Biochemist: The target is a SAR1 family GTPase from Giardia intestinalis, with this sequence: MHLIKLGIFGAVHSGKSTIAEFYTELTKRDDKGNLPQYVPTVGLRILESEKRLTDESGSQVDVSLQIWDASGDPAYEFAYNRIAEQLDGLIIVVPSTELNIDKYVRRYYDLITPNTKFSSGAGIGFILVFVHYNGKIAGRDVFLEDRTLATIPVIKTSMDAEPSRISTAIDDFVHKCHLAKASADNDLLVLN

The starting design is this minibinder: MSAIEEVDGEYFQRWEDTMEDADGNEVDIFLLGYFEPERDADGNVVRLTRKEIDIKFVPRDER

Structural biologist: All the structures and binding effects here come from computer prediction, not from laboratory measurement.

Biochemist: For the first step, does Ile55 to Glu make the binder stickier to the target?

Structural biologist: No, it is predicted to be far less sticky. Ile55, in the binder's fourth strand, makes backbone hydrogen bonds with the target's Gly43 and Leu44 and rests against Leu44 and Ile46. With glutamate, no reliable bound arrangement emerges. A charge probably sits badly on that greasy surface.

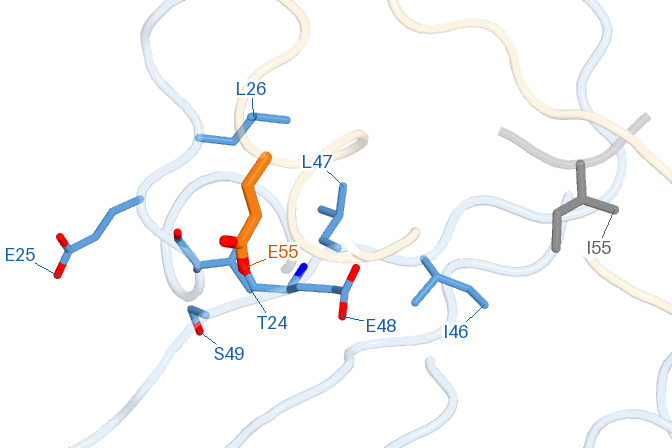
Ile55 to Glu, overlaid on the earlier pose near the target's Ile46, Leu47 and Glu48, with the old side chain gray, the new one orange and target residues blue. These views use one predicted model apiece and draw its polar contacts as dashes; a bond that most other predictions lack is treated as absent in the text.

Biochemist: Quick question: does Arg50 to His make it bind better?

Structural biologist: No, predicted binding is far worse. Arg50, on the same strand, forms a salt bridge with the target's Glu48, and the histidine variant has no dependable placement. Being shorter and mostly uncharged, histidine probably cannot replace that pairing.

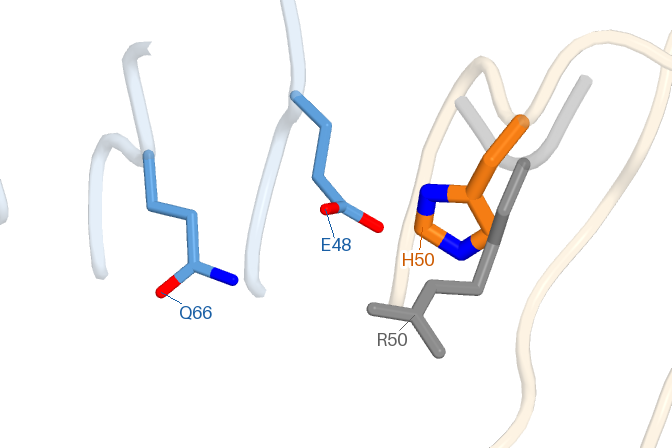
Arg50 to His, overlaid on the earlier pose beside the target's Glu48 and Gln66.

Biochemist: Lys51 to Ala: keep or toss?

Structural biologist: Toss; modelled binding worsens sharply, with no convincing complex. Lys51 pairs with the target's Glu48 backbone to backbone, which alanine could also do, so that contact doesn't explain the loss.

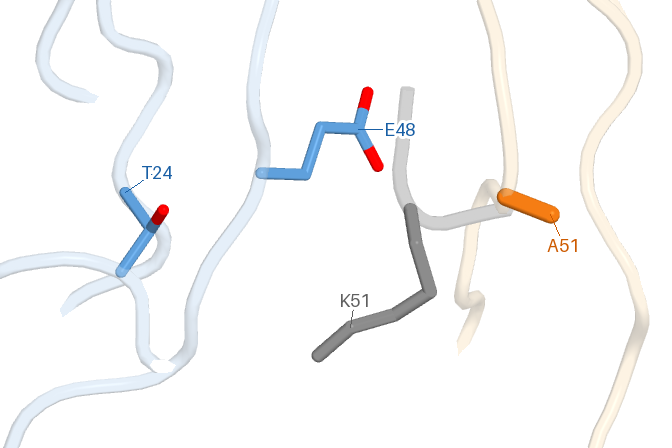
Lys51 to Ala, with the target's Thr24 and Glu48.

Biochemist: Any binding benefit from Glu52 to Arg?

Structural biologist: Yes, a predicted benefit. This fourth-strand glutamate has salt bridges to the target's Arg29 and Arg45 and lies against Arg45 and Leu47. Arginine keeps the packing but gives up the bridges and brings like charge near Arg45, while the binder's Tyr34 leaves Arg29. However, the binder's Asp54 now pairs with Arg45, which may compensate. Arg52 is carried forward.

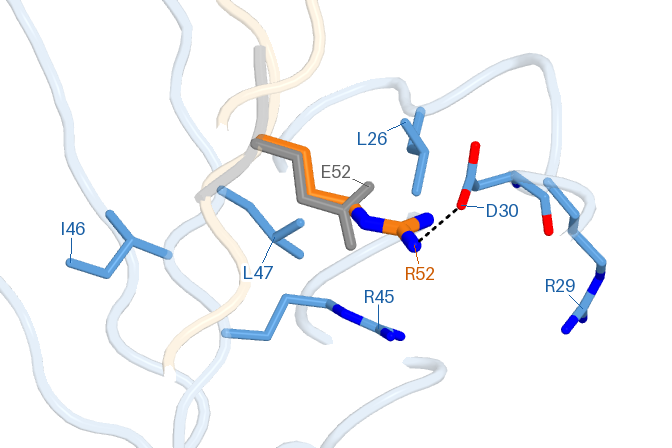
Glu52 to Arg, among the target's Arg29, Arg45 and Leu47.

Biochemist: What is Glu10 to Ser likely to do to binding?

Structural biologist: Likely nothing, by the prediction. Glu10, in the binder's second strand, only grazes the target's Asn34. Serine meets Leu35 and the binder shifts its seating, without a net gain. Glu10 stays.

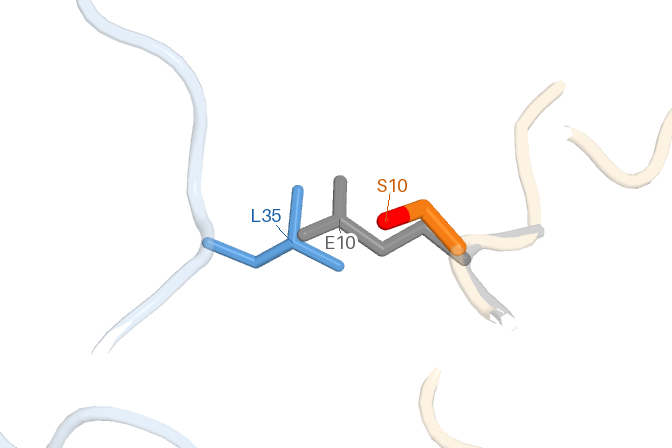
Glu10 to Ser near the target's Leu35, with the old binder overlaid on the new pose.

Biochemist: Does Ile55 to Thr make it stickier?

Structural biologist: No, far less sticky in the model. Threonine still touches the target's Leu44 and adds a hydrogen bond to its backbone, but loses the Gly43 bond and the Ile46 contact. The binder's Met19 picks up the target's Ala79, while Asp54 loses its salt bridge. Together with the glutamate result, this suggests position 55 needs a nonpolar side chain.

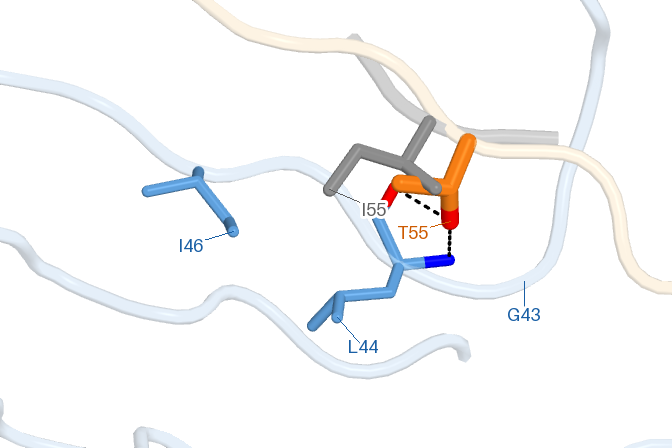
Ile55 to Thr, against the target's Gly43, Leu44 and Ile46.

Biochemist: Does Leu32 to Ile improve binding?

Structural biologist: No, predicted binding stays about the same. Leu32, in the third strand, leans on the target's Leu35, whereas isoleucine finds no lasting partner. The binder's Ala22 gains a backbone bond with the target's Phe78, and Met19 leaves the target's Arg82. These changes may cancel, and Leu32 stays.

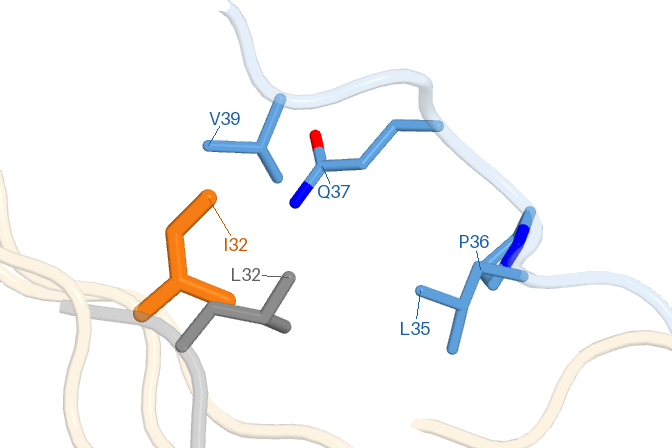
Leu32 to Ile, near the target's Leu35, Pro36 and Val39.

Biochemist: Keep or toss Lys56 to Glu?

Structural biologist: Keep; computed binding improves. Lys56, in the fourth strand, only brushes the target's Thr41 and Gly43. Glutamate hydrogen-bonds to Tyr38 and settles against Pro40 and Thr41, and the binder's Leu32 also reaches Pro40. A closer fit to this loop may explain the gain. Glu56 joins Arg52 in the best design so far.

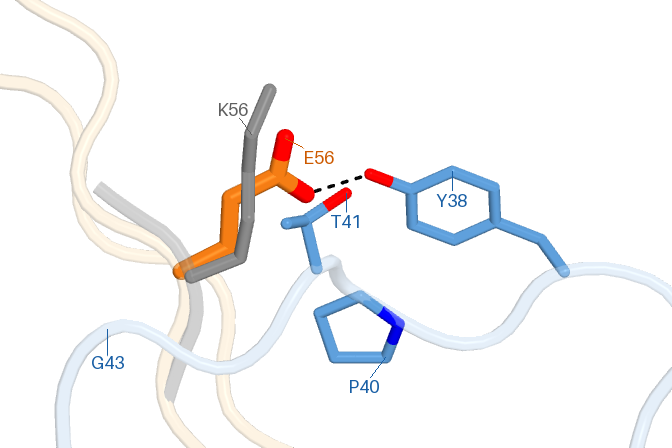
Lys56 to Glu, beside the target's Tyr38, Pro40 and Thr41.

Biochemist: Is there any benefit from Met19 to Phe?

Structural biologist: Yes, the model predicts one. Met19, in the second strand, rests on the target's Arg82. Phenylalanine extends that contact to Phe78 and Ala79, and its broad ring plausibly covers this helical patch better. The binder's Phe12 slips off the target's Pro36, and Glu56 off Pro40, but Phe19 is carried forward.

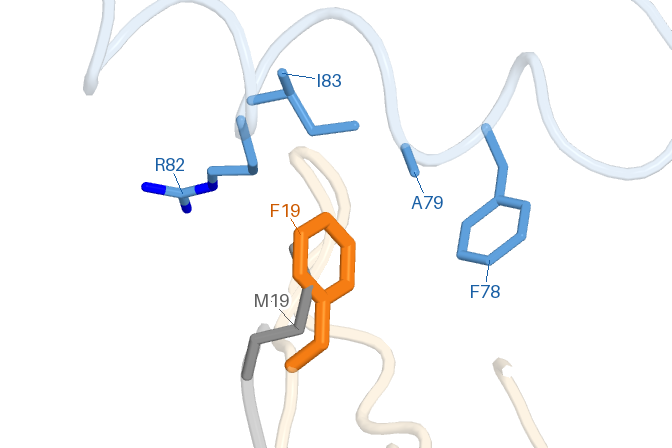
Met19 to Phe, with the target's Phe78, Ala79, Arg82 and Ile83.

Biochemist: What is Glu36 to Gln likely to do?

Structural biologist: Likely nothing to predicted binding. Glutamine loses this third-strand position's salt bridge with the target's Lys28, while the binder's Ile55 regains contact with the target's Ile46. The bridge seems dispensable, perhaps because water competes for both charges. The swap is not adopted.

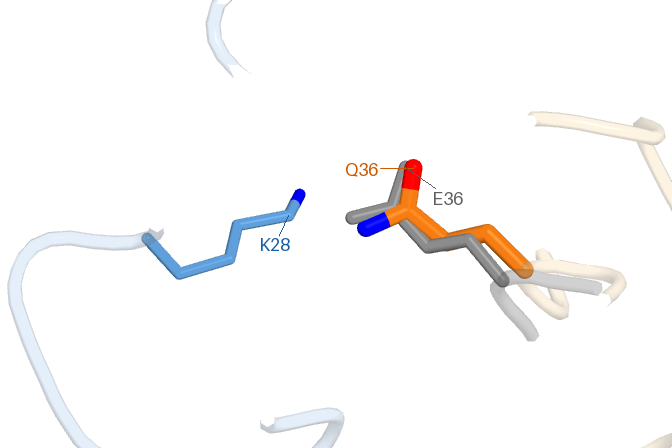
Glu36 to Gln, near the target's Lys28.

Biochemist: Does Arg39 to Tyr make the binder stickier?

Structural biologist: No, about equally sticky in the prediction. Neither side chain at this third-strand position engages the target consistently. A contact between the binder's Lys51 and the target's Leu26 disappears at no evident cost. Arg39 stays.

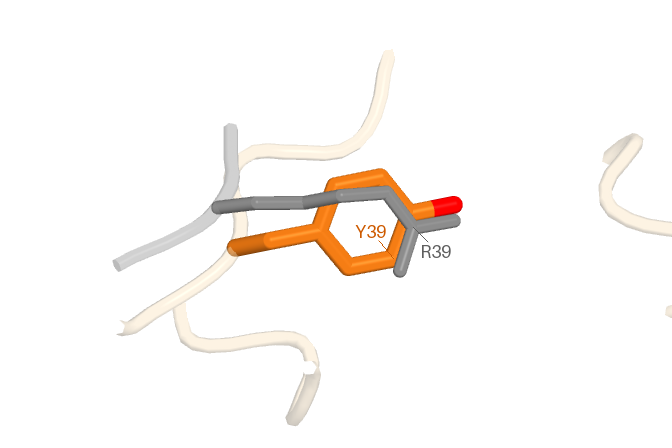
Arg39 to Tyr, with no target residue close enough to draw.

Biochemist: Quick question: does Tyr34 to Phe help binding?

Structural biologist: No, modelled binding hardly moves. In the best design so far, this third-strand tyrosine has no stable hold on the target, and removing its hydroxyl creates none. The binder's Glu20 loses a backbone hydrogen bond to the target's Arg82. Tyr34 stays.

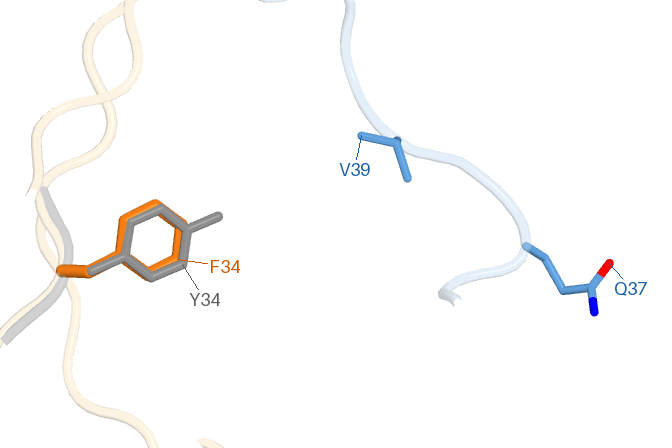
Tyr34 to Phe, with the target's Gln37 and Val39.

Biochemist: Phe57 to Leu: keep or toss?

Structural biologist: Toss; predicted binding worsens. Phe57, in the fourth strand, spans the target's strand at Gly43 and Leu44 and its helix at Tyr76, Phe78 and Ala79. Leucine reaches only Tyr76. The binder's Phe19 and Asp21 also leave Phe78, and new contacts from Ile55 and Pro59 don't compensate. Leucine is probably too small for this space.

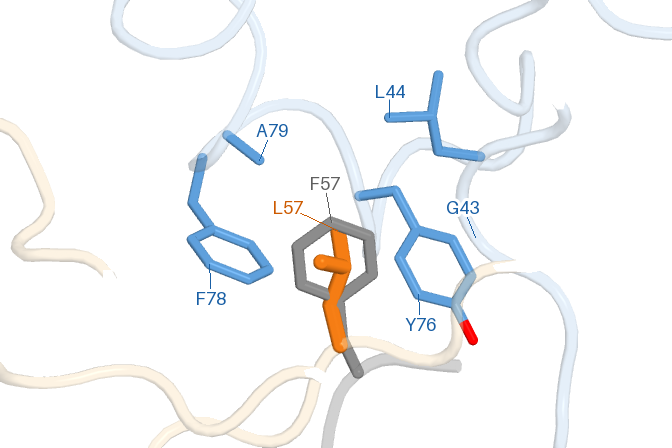
Phe57 to Leu, among the target's Leu44, Tyr76, Phe78 and Ala79.

Biochemist: Any benefit from Asp54 to Val?

Structural biologist: None. It is predicted to be a severe liability. Asp54, in the fourth strand, touches the target's Val42 and forms the salt bridge with Arg45. With valine, no trustworthy complex appears. The negative charge may matter especially because the binder's Arg52 also lies near Arg45.

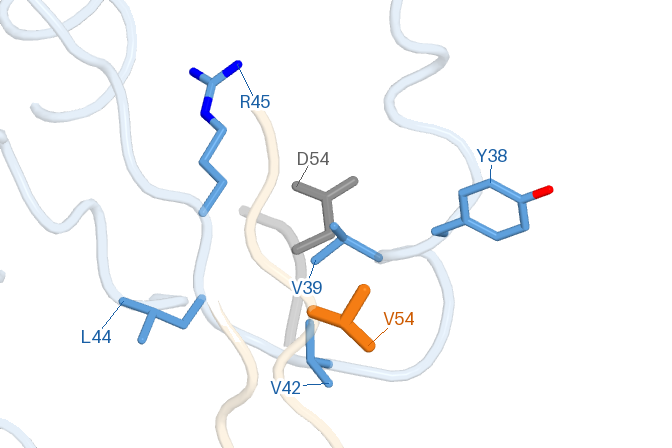
Asp54 to Val, beside the target's Val42 and Arg45.

Biochemist: What is Ile53 to Ser likely to do?

Structural biologist: Likely diminish binding, according to the model. Both residues pair with the backbone of the target's Ile46. The binder's Phe19 leaves the target's Phe78, though Ile55, Phe57 and Pro59 gain contacts, so the cause is unclear. Isoleucine's branched side chain favors strands and may hold this one in shape better. Ile53 stays.

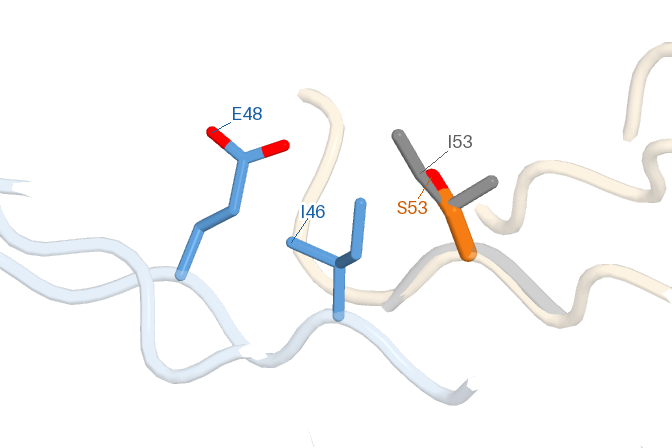
Ile53 to Ser, with the target's Ile46 and Glu48.

Biochemist: Does Phe19 to Ser make it stickier?

Structural biologist: No, it is expected to be far less sticky. The ring covers the target's Phe78, Ala79 and Arg82, whereas serine merely skims Arg82, and renewed contact between the binder's Ile55 and the target's Ile46 doesn't rescue it. With methionine also trailing phenylalanine, nonpolar coverage seems to matter here. Phe19 stays.

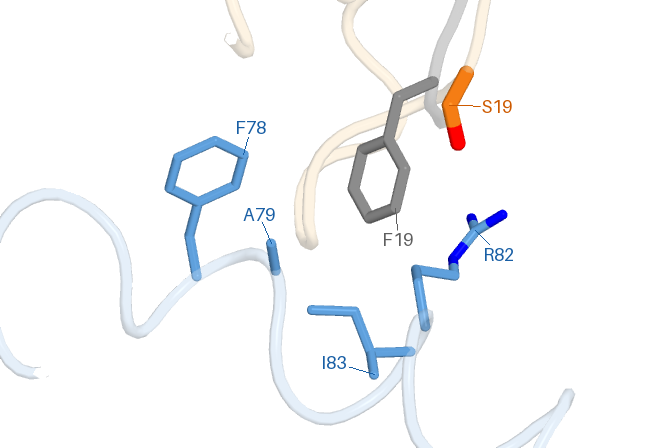
Phe19 to Ser, facing the target's Phe78, Ala79 and Arg82.

Biochemist: Does Glu36 to Asp make it bind better?

Structural biologist: No, computed binding stays about the same. Aspartate keeps the charge but is shorter and loses the bridge to the target's Lys28. The binder's Phe12 and Glu56 return to the target's Pro36 and Pro40, respectively. Again the bridge looks optional, and the swap is left out.

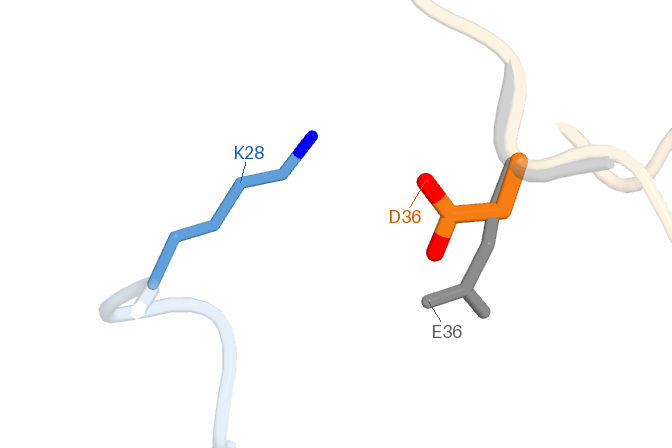
Glu36 to Asp, near the target's Lys28.

Biochemist: Keep or toss Arg50 to Asn?

Structural biologist: Toss; binding worsens in the prediction. Asparagine scarcely reaches the target's Glu48, so the salt bridge goes, as does the contact of the binder's Lys51 with the target's Leu26. Like the histidine result, this points to a need for a long, positive side chain.

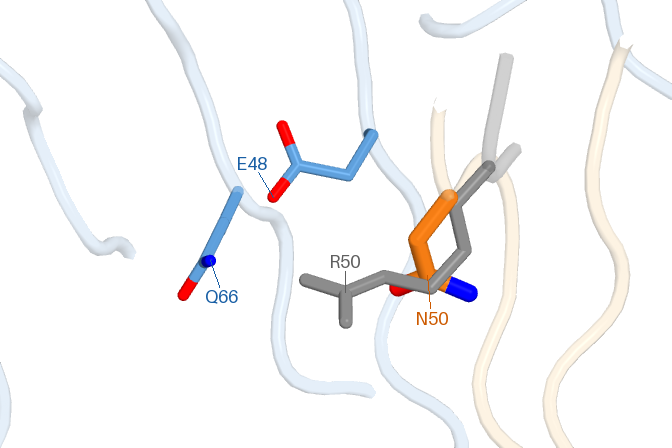
Arg50 to Asn, beside the target's Glu48 and Gln66.

Biochemist: Which design is best overall?

Structural biologist: The one combining Glu52 to Arg, Lys56 to Glu and Met19 to Phe. It is predicted to bind far better than the start, and its interface is modelled with confidence. Its sequence is: MSAIEEVDGEYFQRWEDTFEDADGNEVDIFLLGYFEPERDADGNVVRLTRKRIDIEFVPRDER

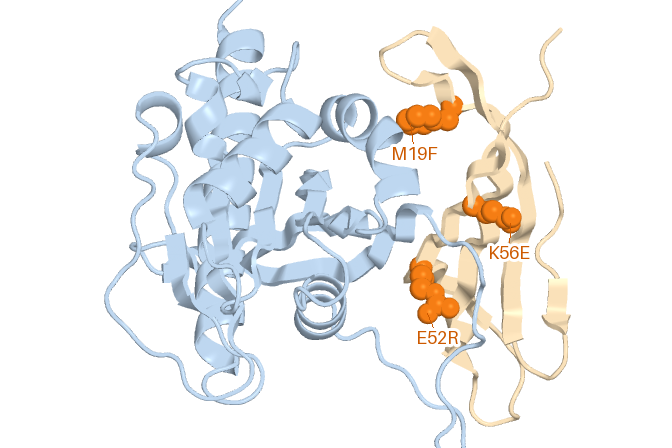
The whole final complex, with the target pale blue, the binder pale orange and the side chains that differ from the start as orange spheres.

Biochemist: So what does this target want from a binder?

Structural biologist: The predictions favor a strand that pairs with the target's Gly43 to Glu48 stretch through the backbones of binder positions 51, 53 and 55. Along it, they favor arginine at 50 for the target's Glu48, aspartate at 54 for Arg45 and nonpolar isoleucine at 55 for Leu44. Lys51 and Ile53 are worth keeping, for less clear reasons. Arginine beats glutamate at 52 despite the nearby positive charge, and glutamate beats lysine at 56, beside the target's Thr41.

They also favor large aromatic side chains at binder positions 19 and 57, covering the target's helical patch around Phe78 and Ala79. Avoid shrinking those rings, putting polar residues at 53 or 55, trimming Lys51, or removing the charges at 50 and 54. The swaps tried at 10, 32, 34, 36 and 39 make little predicted difference, so the paired strand and the aromatic patch appear to carry the interface.